Interviewer: How does a helical binder hold a surface that mixes acidic patches, basic patches and exposed aromatic rings? That is the problem posed by this HEAT repeat domain-containing protein from Methanobacteriales.

The target sequence is MERSIDELIELLNDKDDFVVEDAVGELELRADEALDPLIDALSSRKKSIRLHAATLLGAINDPKAIPALVDTLHDNNKLVRREASTALSRMGEPAVDPLIETLDDEDWRVRGAAAWALGNLGDEKAIPALEKLLDDESGFVKQGAQSAINSIKK

The starting binder, a 90-residue miniprotein, is SLKKKIRELLEILRELVDIMNDLEEAEQAFKKFAKKNGVPDEIRREVEERFESEMNDLFEIYDAVKDAADEPKKRRRRRKALGGDDDDDD

A model of the two together, with the target as the first chain:
Amino acid sequence: MERSIDELIELLNDKDDFVVEDAVGELELRADEALDPLIDALSSRKKSIRLHAATLLGAINDPKAIPALVDTLHDNNKLVRREASTALSRMGEPAVDPLIETLDDEDWRVRGAAAWALGNLGDEKAIPALEKLLDDESGFVKQGAQSAINSIKK
Amino acid sequence: SLKKKIRELLEILRELVDIMNDLEEAEQAFKKFAKKNGVPDEIRREVEERFESEMNDLFEIYDAVKDAADEPKKRRRRRKALGGDDDDDD
């Protein structure tokens, strides 16, 4: 009997890692059905669901998820924020302009996450904006921007 | 067996997440200390930046472990996609 998408998403919060892994795999195979529910799951009260939703949306790689993943860079949980950044870093050219805009965020953690993702995306379009961050007040952001520039130019 | 190897991998990844959660708890404790004791903003920011940098390093380790475990699966799926199908279910 085939499990519903809603059932699979709830299983992402299961205590048994094997149950979670199995649900992740099935959601990946059913990406067309899972896309919109996974976008909604980024707002779940359960951090494990938000975390795995970000991972899955990166793997599905549909640009529809990009605005919600950018919003998730502000998540209160560091693991969720990092997973959203990782997902965006794998989503190619459609993520570049939204991430460049995110380099202006008031939160240094968010600016740093955006710089990191842009470095992995490798699009030279980001370099002028990253160069502005070399004068950032945050040492974390300055180091992240320099690393991103170096990664893009390689 | 493959099932046993997957469980060993998932345990390693969970151990890493536990370390990440401990680091987050230590940062929250520092934030409470800093608020209570009036730690200057510059010093507070520097400490928080170090916590963020260490968390990023832990994420790099996590991703490396995850990627190393996925290489055999990727090669097998790539071979199927290129017409090297083997449906032997034994």
């Amino acid at each position: 009997m085939e499990r519903s998408i809603d059932e699979l998403i709830e299983l992402l919060n299961d205590k048994d890692d094997f149950v979670v892994e199995d649900a992740v795999g099935e959601l990946e195979l059913r990406a067309d059905e899972a896309l919109d529910p996974l976008i909604d799951a980024l707002s779940s009260r359960k951090k494990s669901i938000r975390l795995h939703a970000a991972t899955l949306l990166g793997a599905i790689n549909d640009p529809k998820a990009i605005p919600a993943l950018v919003d998730t860079l502000h998540d209160n949980n560091k693991l969720v924020r990092r997973e959203a950044s990782t997902a965006l870093s794998r989503m190619g050219e459609p993520a570049v302009d939204p991430l460049i805009e995110t380099l202006d965020d008031e939160d240094w953690r968010v600016r740093g996450a955006a710089a990191w993702a842009l470095g992995n995306l490798g699009d030279e379009k980001a370099i002028p904006a990253l160069e502005k961050l070399l004068d950032d007040e945050s040492g974390f952001v300055k180091q992240g921007a320099q690393s991103a520039i170096n990664s893009i130019k390689k | 067996s493959l099932k046993k190897k997957i469980r060993e991998l998932l345990e390693i990844l969970r151990e890493l997440v536990d370390i990440m959660n401990d680091l987050e708890e230590a940062e929250q404790a520092f934030k409470k200390f800093a608020k209570k004791n009036g730690v200057p903003d510059e010093i507070r920011r520097e400490v928080e930046e170090r916590f963020e940098s260490e968390m990023n390093d832990l994420f790099e380790i996590y991703d490396a472990v995850k990627d190393a475990a996925d290489e055999p699966k990727k090669r097998r799926r790539r071979r199927k996609a290129l017409g090297g199908d083997d449906d032997d279910d034994d």

Designer: Its first two helices face the target. Every structure and outcome here is computed, with no experimental confirmation. Each step makes replacements in the running best and is judged against it.

Interviewer: Binder N21, in helix 1, hydrogen-bonds to target K47. By your estimate, does N21D strengthen, weaken or preserve binding?

Designer: Weakens, by this estimate. No reliable pose emerges, so contacts cannot explain why an acid fares poorly near a lysine.

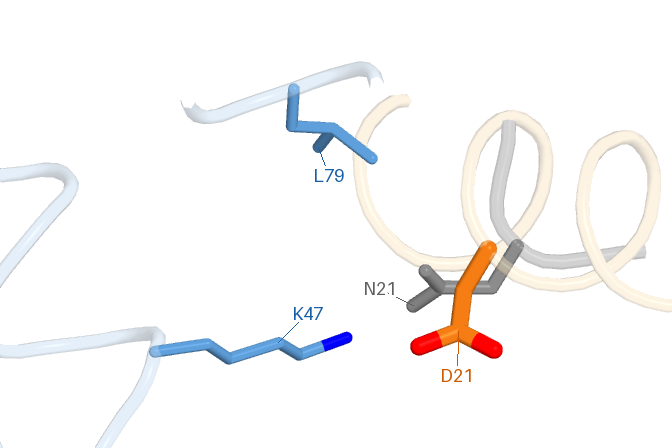
N21D near target K47 and L79, with the old side chain gray, the new one orange and target residues blue. Dashes in these pictures mark polar contacts in a single prediction; the text counts only contacts that most of the models share.

Interviewer: Binder K73, in helix 2, grazes target E21. Would K73R tighten or loosen the grip?

Designer: Tighten it greatly, the prediction says. Arginine forms a salt bridge with E21, probably because its broad guanidinium group meets the carboxylate more easily. This becomes the running best.

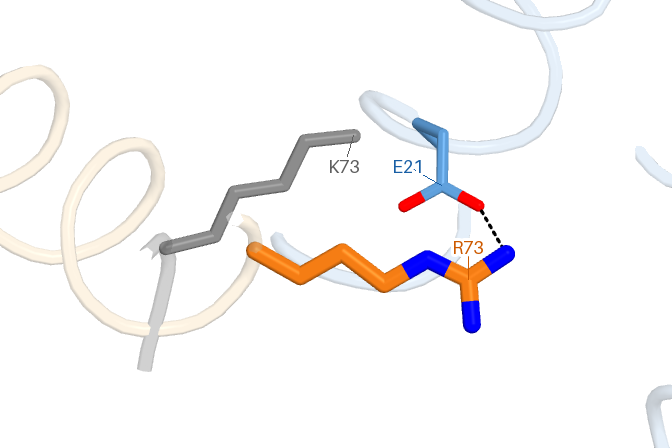
K73R beside target E21.

Interviewer: Binder K31 sits near like-charged target R109, Y62 rests on target L79, and R77 bridges target E21 and E28. Does K31R/Y62V/R77Q compromise recognition?

Designer: Yes, predicted recognition is compromised. R31 still faces positive charge, while V62 and Q77 lose steady contact. Any of them could contribute.

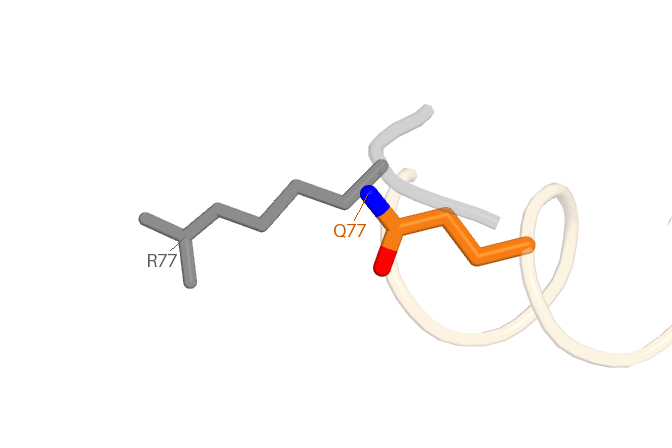
R77Q, with no target residue close enough to draw.

Interviewer: Binder I6 leans on target F18, and K31 remains near target R109. Say we engineered I6V/K31F. Gain, loss or no real change?

Designer: A predicted loss. V6 slips off F18 and F31 only brushes R109, but their effects cannot be separated.

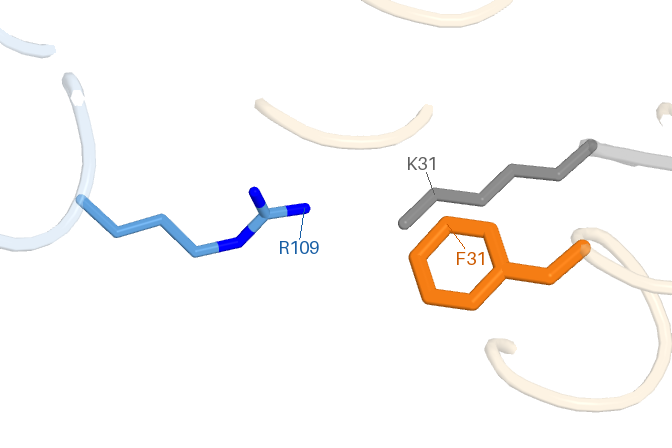
K31F beside target R109.

Interviewer: Binder E49 lies against target W108 and F140 and hydrogen-bonds to S138 and the G139 backbone; R73 pairs with target E21. Consider E49H/R73H. Does it raise, lower or preserve binding?

Designer: Lowers it sharply in the model, leaving no trustworthy pose. Histidine is mostly neutral and presumably substitutes poorly for one or both charges.

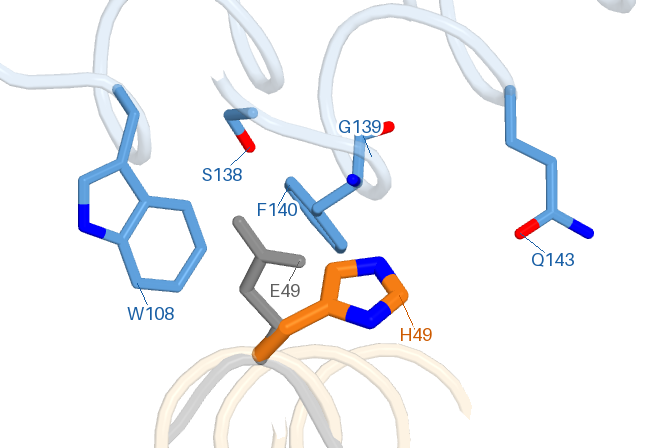
E49H among target W108, S138, G139 and F140.

Interviewer: Binder E24 barely reaches target N76 and K78. If we make E24Q, do we lose affinity?

Designer: Yes, predicted affinity falls. The binder docks differently, with Q24 against target W108, S138 and F140, so this says little about glutamine at the original site.

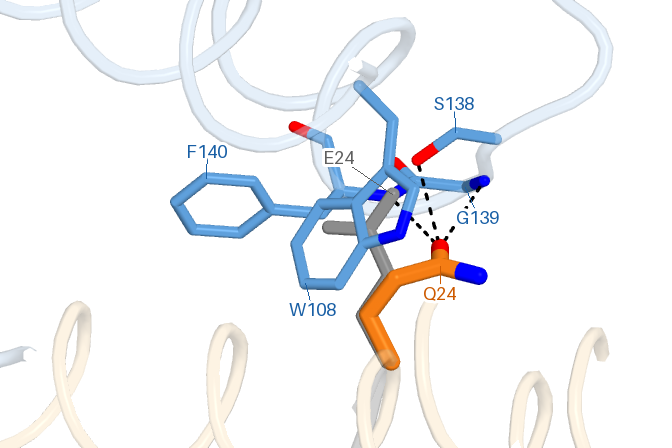
E24Q with target W108, S138, G139 and F140.

Interviewer: Binder N21 now lacks a steady partner, S53 grazes target F140, and R76 touches target F18 and bridges D22. What is your estimate for N21D/S53F/R76Y?

Designer: It strengthens binding, by this estimate, and all three carry forward. D21 pairs with target K78, F53 packs against F140 and Q143, and Y76 covers F18, E21 and D22, hydrogen-bonding to D22. The rings plausibly bury more surface, though no single replacement can claim the credit.

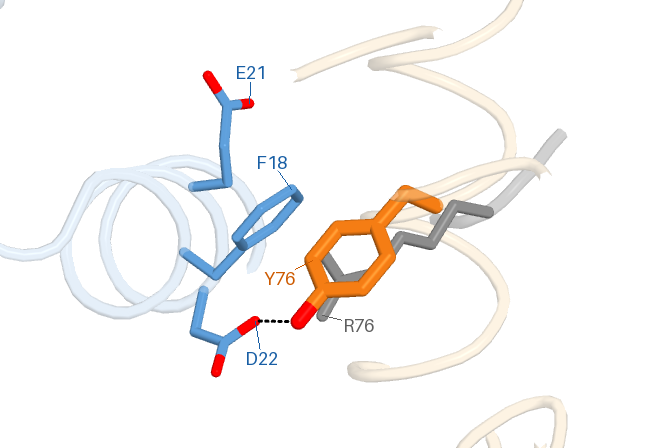
R76Y beside target F18, E21 and D22.

Interviewer: Binder I6 rests on target F18. Would I6L tighten or loosen the grip?

Designer: Neither, likely. Leucine offers the ring a similar hydrophobic surface and keeps the modelled contact. The running best retains isoleucine.

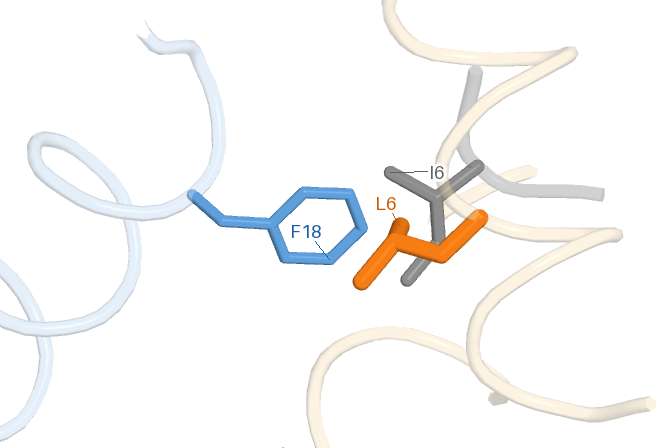
I6L beside target F18.

Interviewer: Binder R73 bridges target E21, while R77 bridges E21 and E28 and lies over V24 and G25. Does R73H/R77E compromise recognition?

Designer: Yes, severely, by prediction. H73 hydrogen-bonds to E21 without a salt bridge, and E77 puts negative charge beside that same acid. The patch appears to want cations.

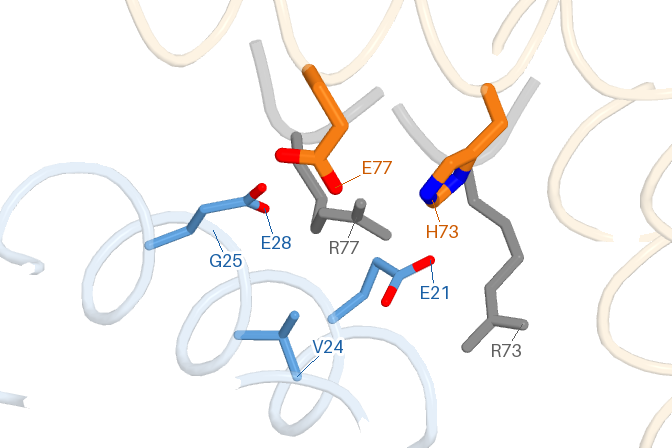
R73H/R77E near target E21, V24, G25 and E28.

Interviewer: Binder N56 contacts target F140, and R77 spans that acidic patch. With N56T/R77A, gain, loss or no real change?

Designer: Loss, as computed. T56 only skims target R82 and F140, and A77 holds nothing steadily. Losing the arginine's bridges is a plausible cause, but threonine may share the blame.

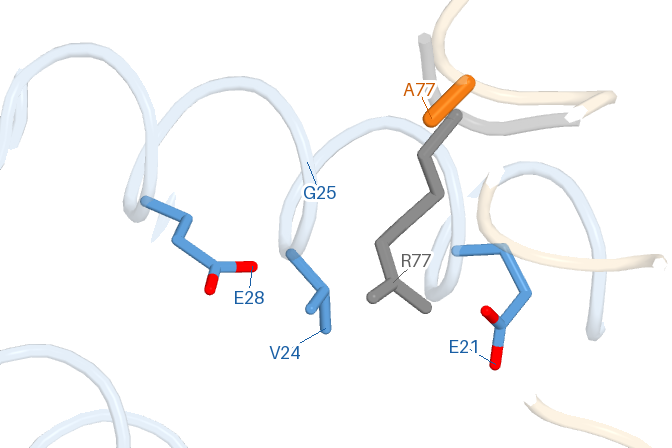
R77A near target E21, V24, G25 and E28.

Interviewer: Binder E24 now bridges target K78, and A68 has no steady contact. Consider E24Q/A68E. Does it raise, lower or preserve binding?

Designer: Raises it in the prediction, giving a new running best. Q24 lies against K78 and hydrogen-bonds to the backbone of target N76 and K78; an amide can donate hydrogen bonds where a carboxylate cannot. E68 makes no lasting contact. Since E24Q alone lost earlier, the gain may depend on E68 or the intervening replacements.

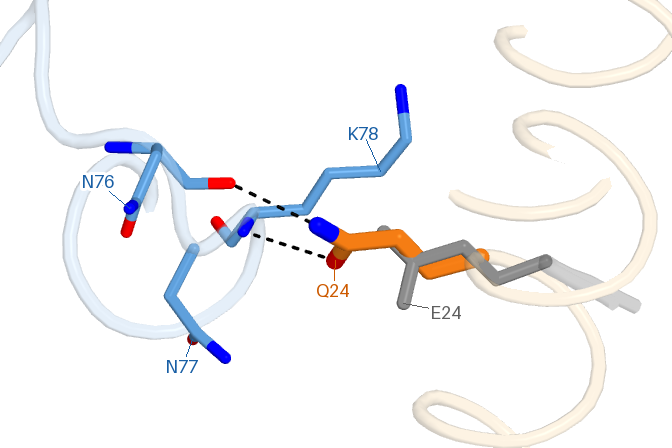
E24Q beside target N76, N77 and K78.

Interviewer: Binder V17 grazes target K47 and L79. Binder E52 bridges target K78 and R109 and packs against W108 and F140. If we make V17I/E52N, do we lose affinity?

Designer: Yes, expected affinity falls. I17 settles onto L79, while N52 keeps the aromatic contacts but drops the salt bridges, which may be the cost.

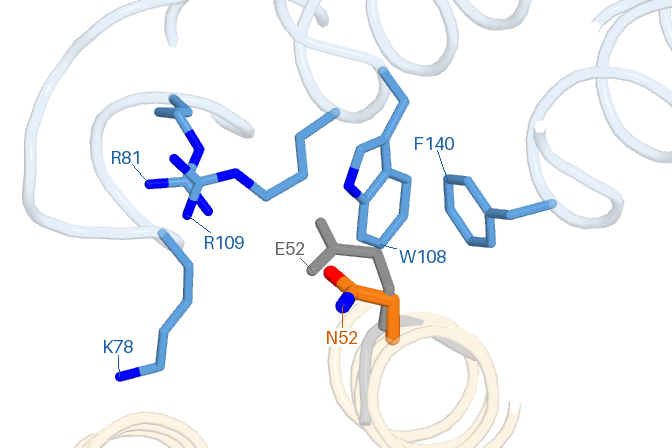
E52N among target K78, R81, W108, R109 and F140.

Interviewer: What is your estimate for E52N alone, starting from those same glutamate contacts?

Designer: It weakens binding, by this estimate, so I17 is not needed for a loss. Asparagine still touches the rings but is shorter and neutral, apparently a poor match for target K78 and R109.

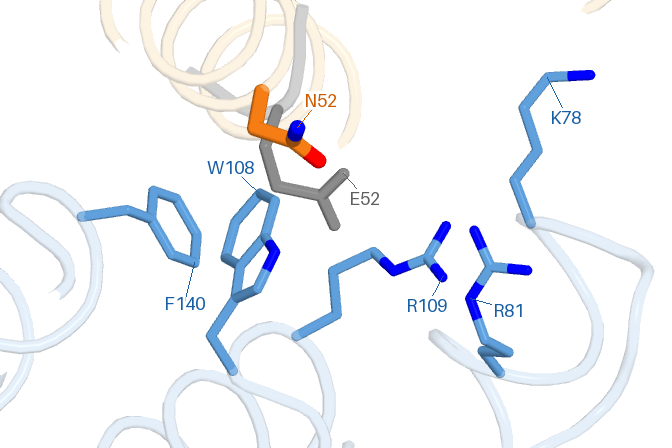
E52N near target K78, W108, R109 and F140.

Interviewer: Binder R73 still bridges target E21. Would R73H alone tighten or loosen the grip?

Designer: Loosen it greatly, in the model. Histidine packs against E21 and hydrogen-bonds to it, yet the salt bridge is gone. As lysine also fared much worse, both charge and arginine's shape seem to matter.

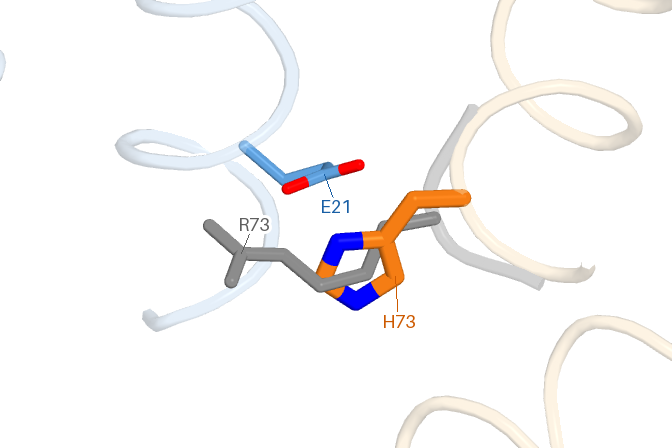
R73H beside target E21.

Interviewer: Binder D63 bridges target R82 near like-charged E83, and K80 bridges target D22. Does D63E/K80R compromise recognition?

Designer: Yes, modelled recognition is compromised. R80 keeps D22, while E63 switches to target R90 and stays near E83. Binder E60 also loses R82, so unchanged charges may be pairing less well.

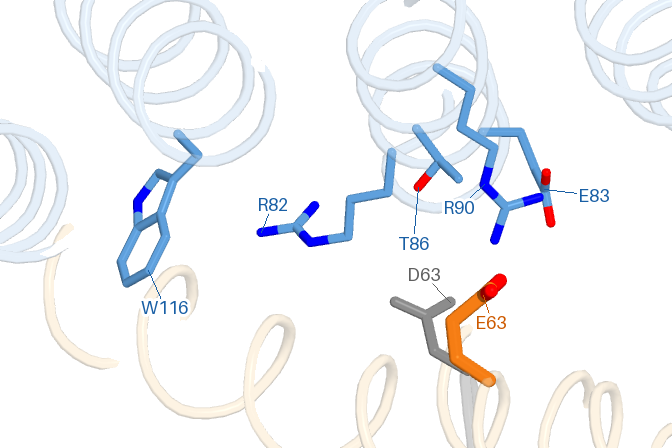
D63E near target R82, E83 and R90.

Interviewer: Binder E48 bridges target R109. Say we engineered E48L. Gain, loss or no real change?

Designer: No real change is predicted, and E48 stays. Leucine just brushes target W108 and R109. The bridge looks dispensable, perhaps because binder E27 and E52 also engage R109.

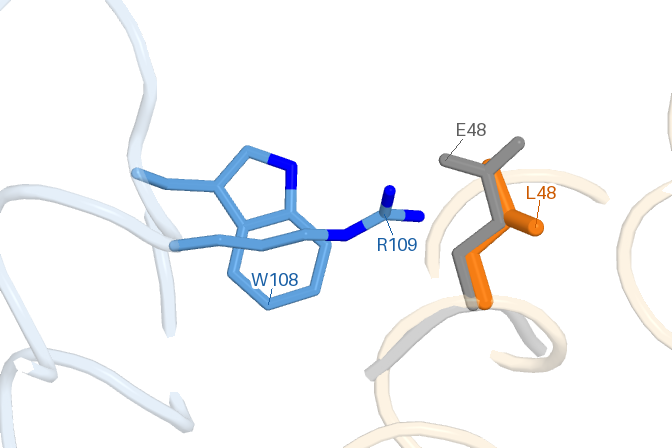
E48L beside target W108 and R109.

Interviewer: Binder I6 contacts target F18, and K31 faces like-charged target R109. Consider I6V/K31E. Does it raise, lower or preserve binding?

Designer: Preserves it, as computed, so neither is adopted. Valine keeps F18 this time, and E31 bridges R109. The contacts do not explain why that pairing brings no net gain.

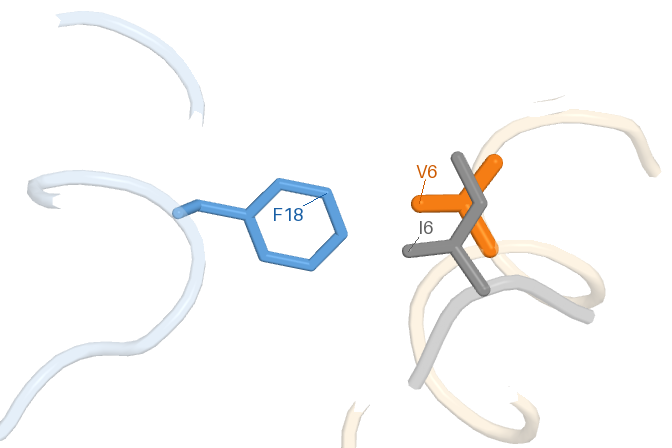
I6V beside target F18.

Interviewer: Binder Y76 covers target F18, E21 and D22, with a hydrogen bond to D22. If we make Y76D, do we lose affinity?

Designer: Yes, predicted affinity falls steeply. Aspartate finds no steady partner, and binder K3 and I6 also leave F18. Removing the ring and adding an acid beside acids probably both hurt.

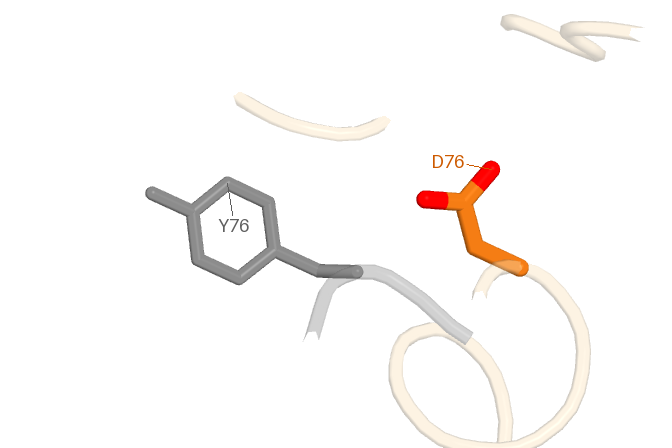
Y76D, with no target residue close enough to draw.

Interviewer: Which design comes out best overall?

Designer: The one carrying N21D/E24Q/S53F/A68E/K73R/R76Y, predicted to bind far better than the start, with a confidently modelled interface.

Its sequence is SLKKKIRELLEILRELVDIMDDLQEAEQAFKKFAKKNGVPDEIRREVEERFEFEMNDLFEIYDAVKDEADEPRKRYRRRKALGGDDDDDD

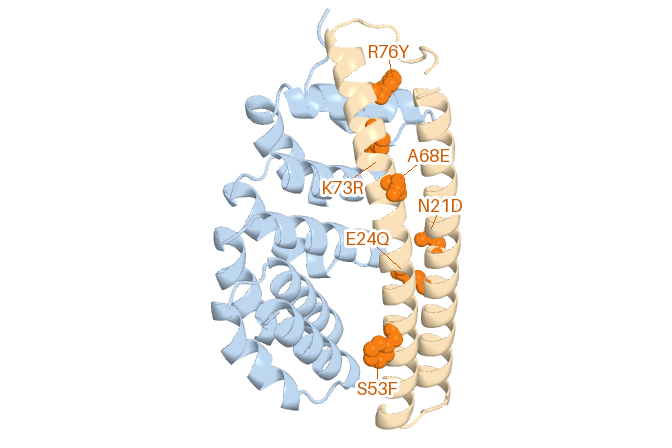
The final complex, with the target pale blue, the binder pale orange and side chains changed from the start as orange spheres.

Interviewer: What does this target want from a binder?

Designer: The predictions favor arginine at binder 73 against target E21, tyrosine at 76 over target F18 and D22, and glutamate at 52 between target K78 and R109. Single replacements support each. Evidence from combined replacements also favors arginine at 77, glutamate at 49, phenylalanine at 53 against target F140, and, depending on context, aspartate at 21 and glutamine at 24. Position 6 accepts leucine, and 48 can do without its charge. The predictions disfavor histidine at 73, a neutral amide at 52, and acids facing the target's E21 and D22.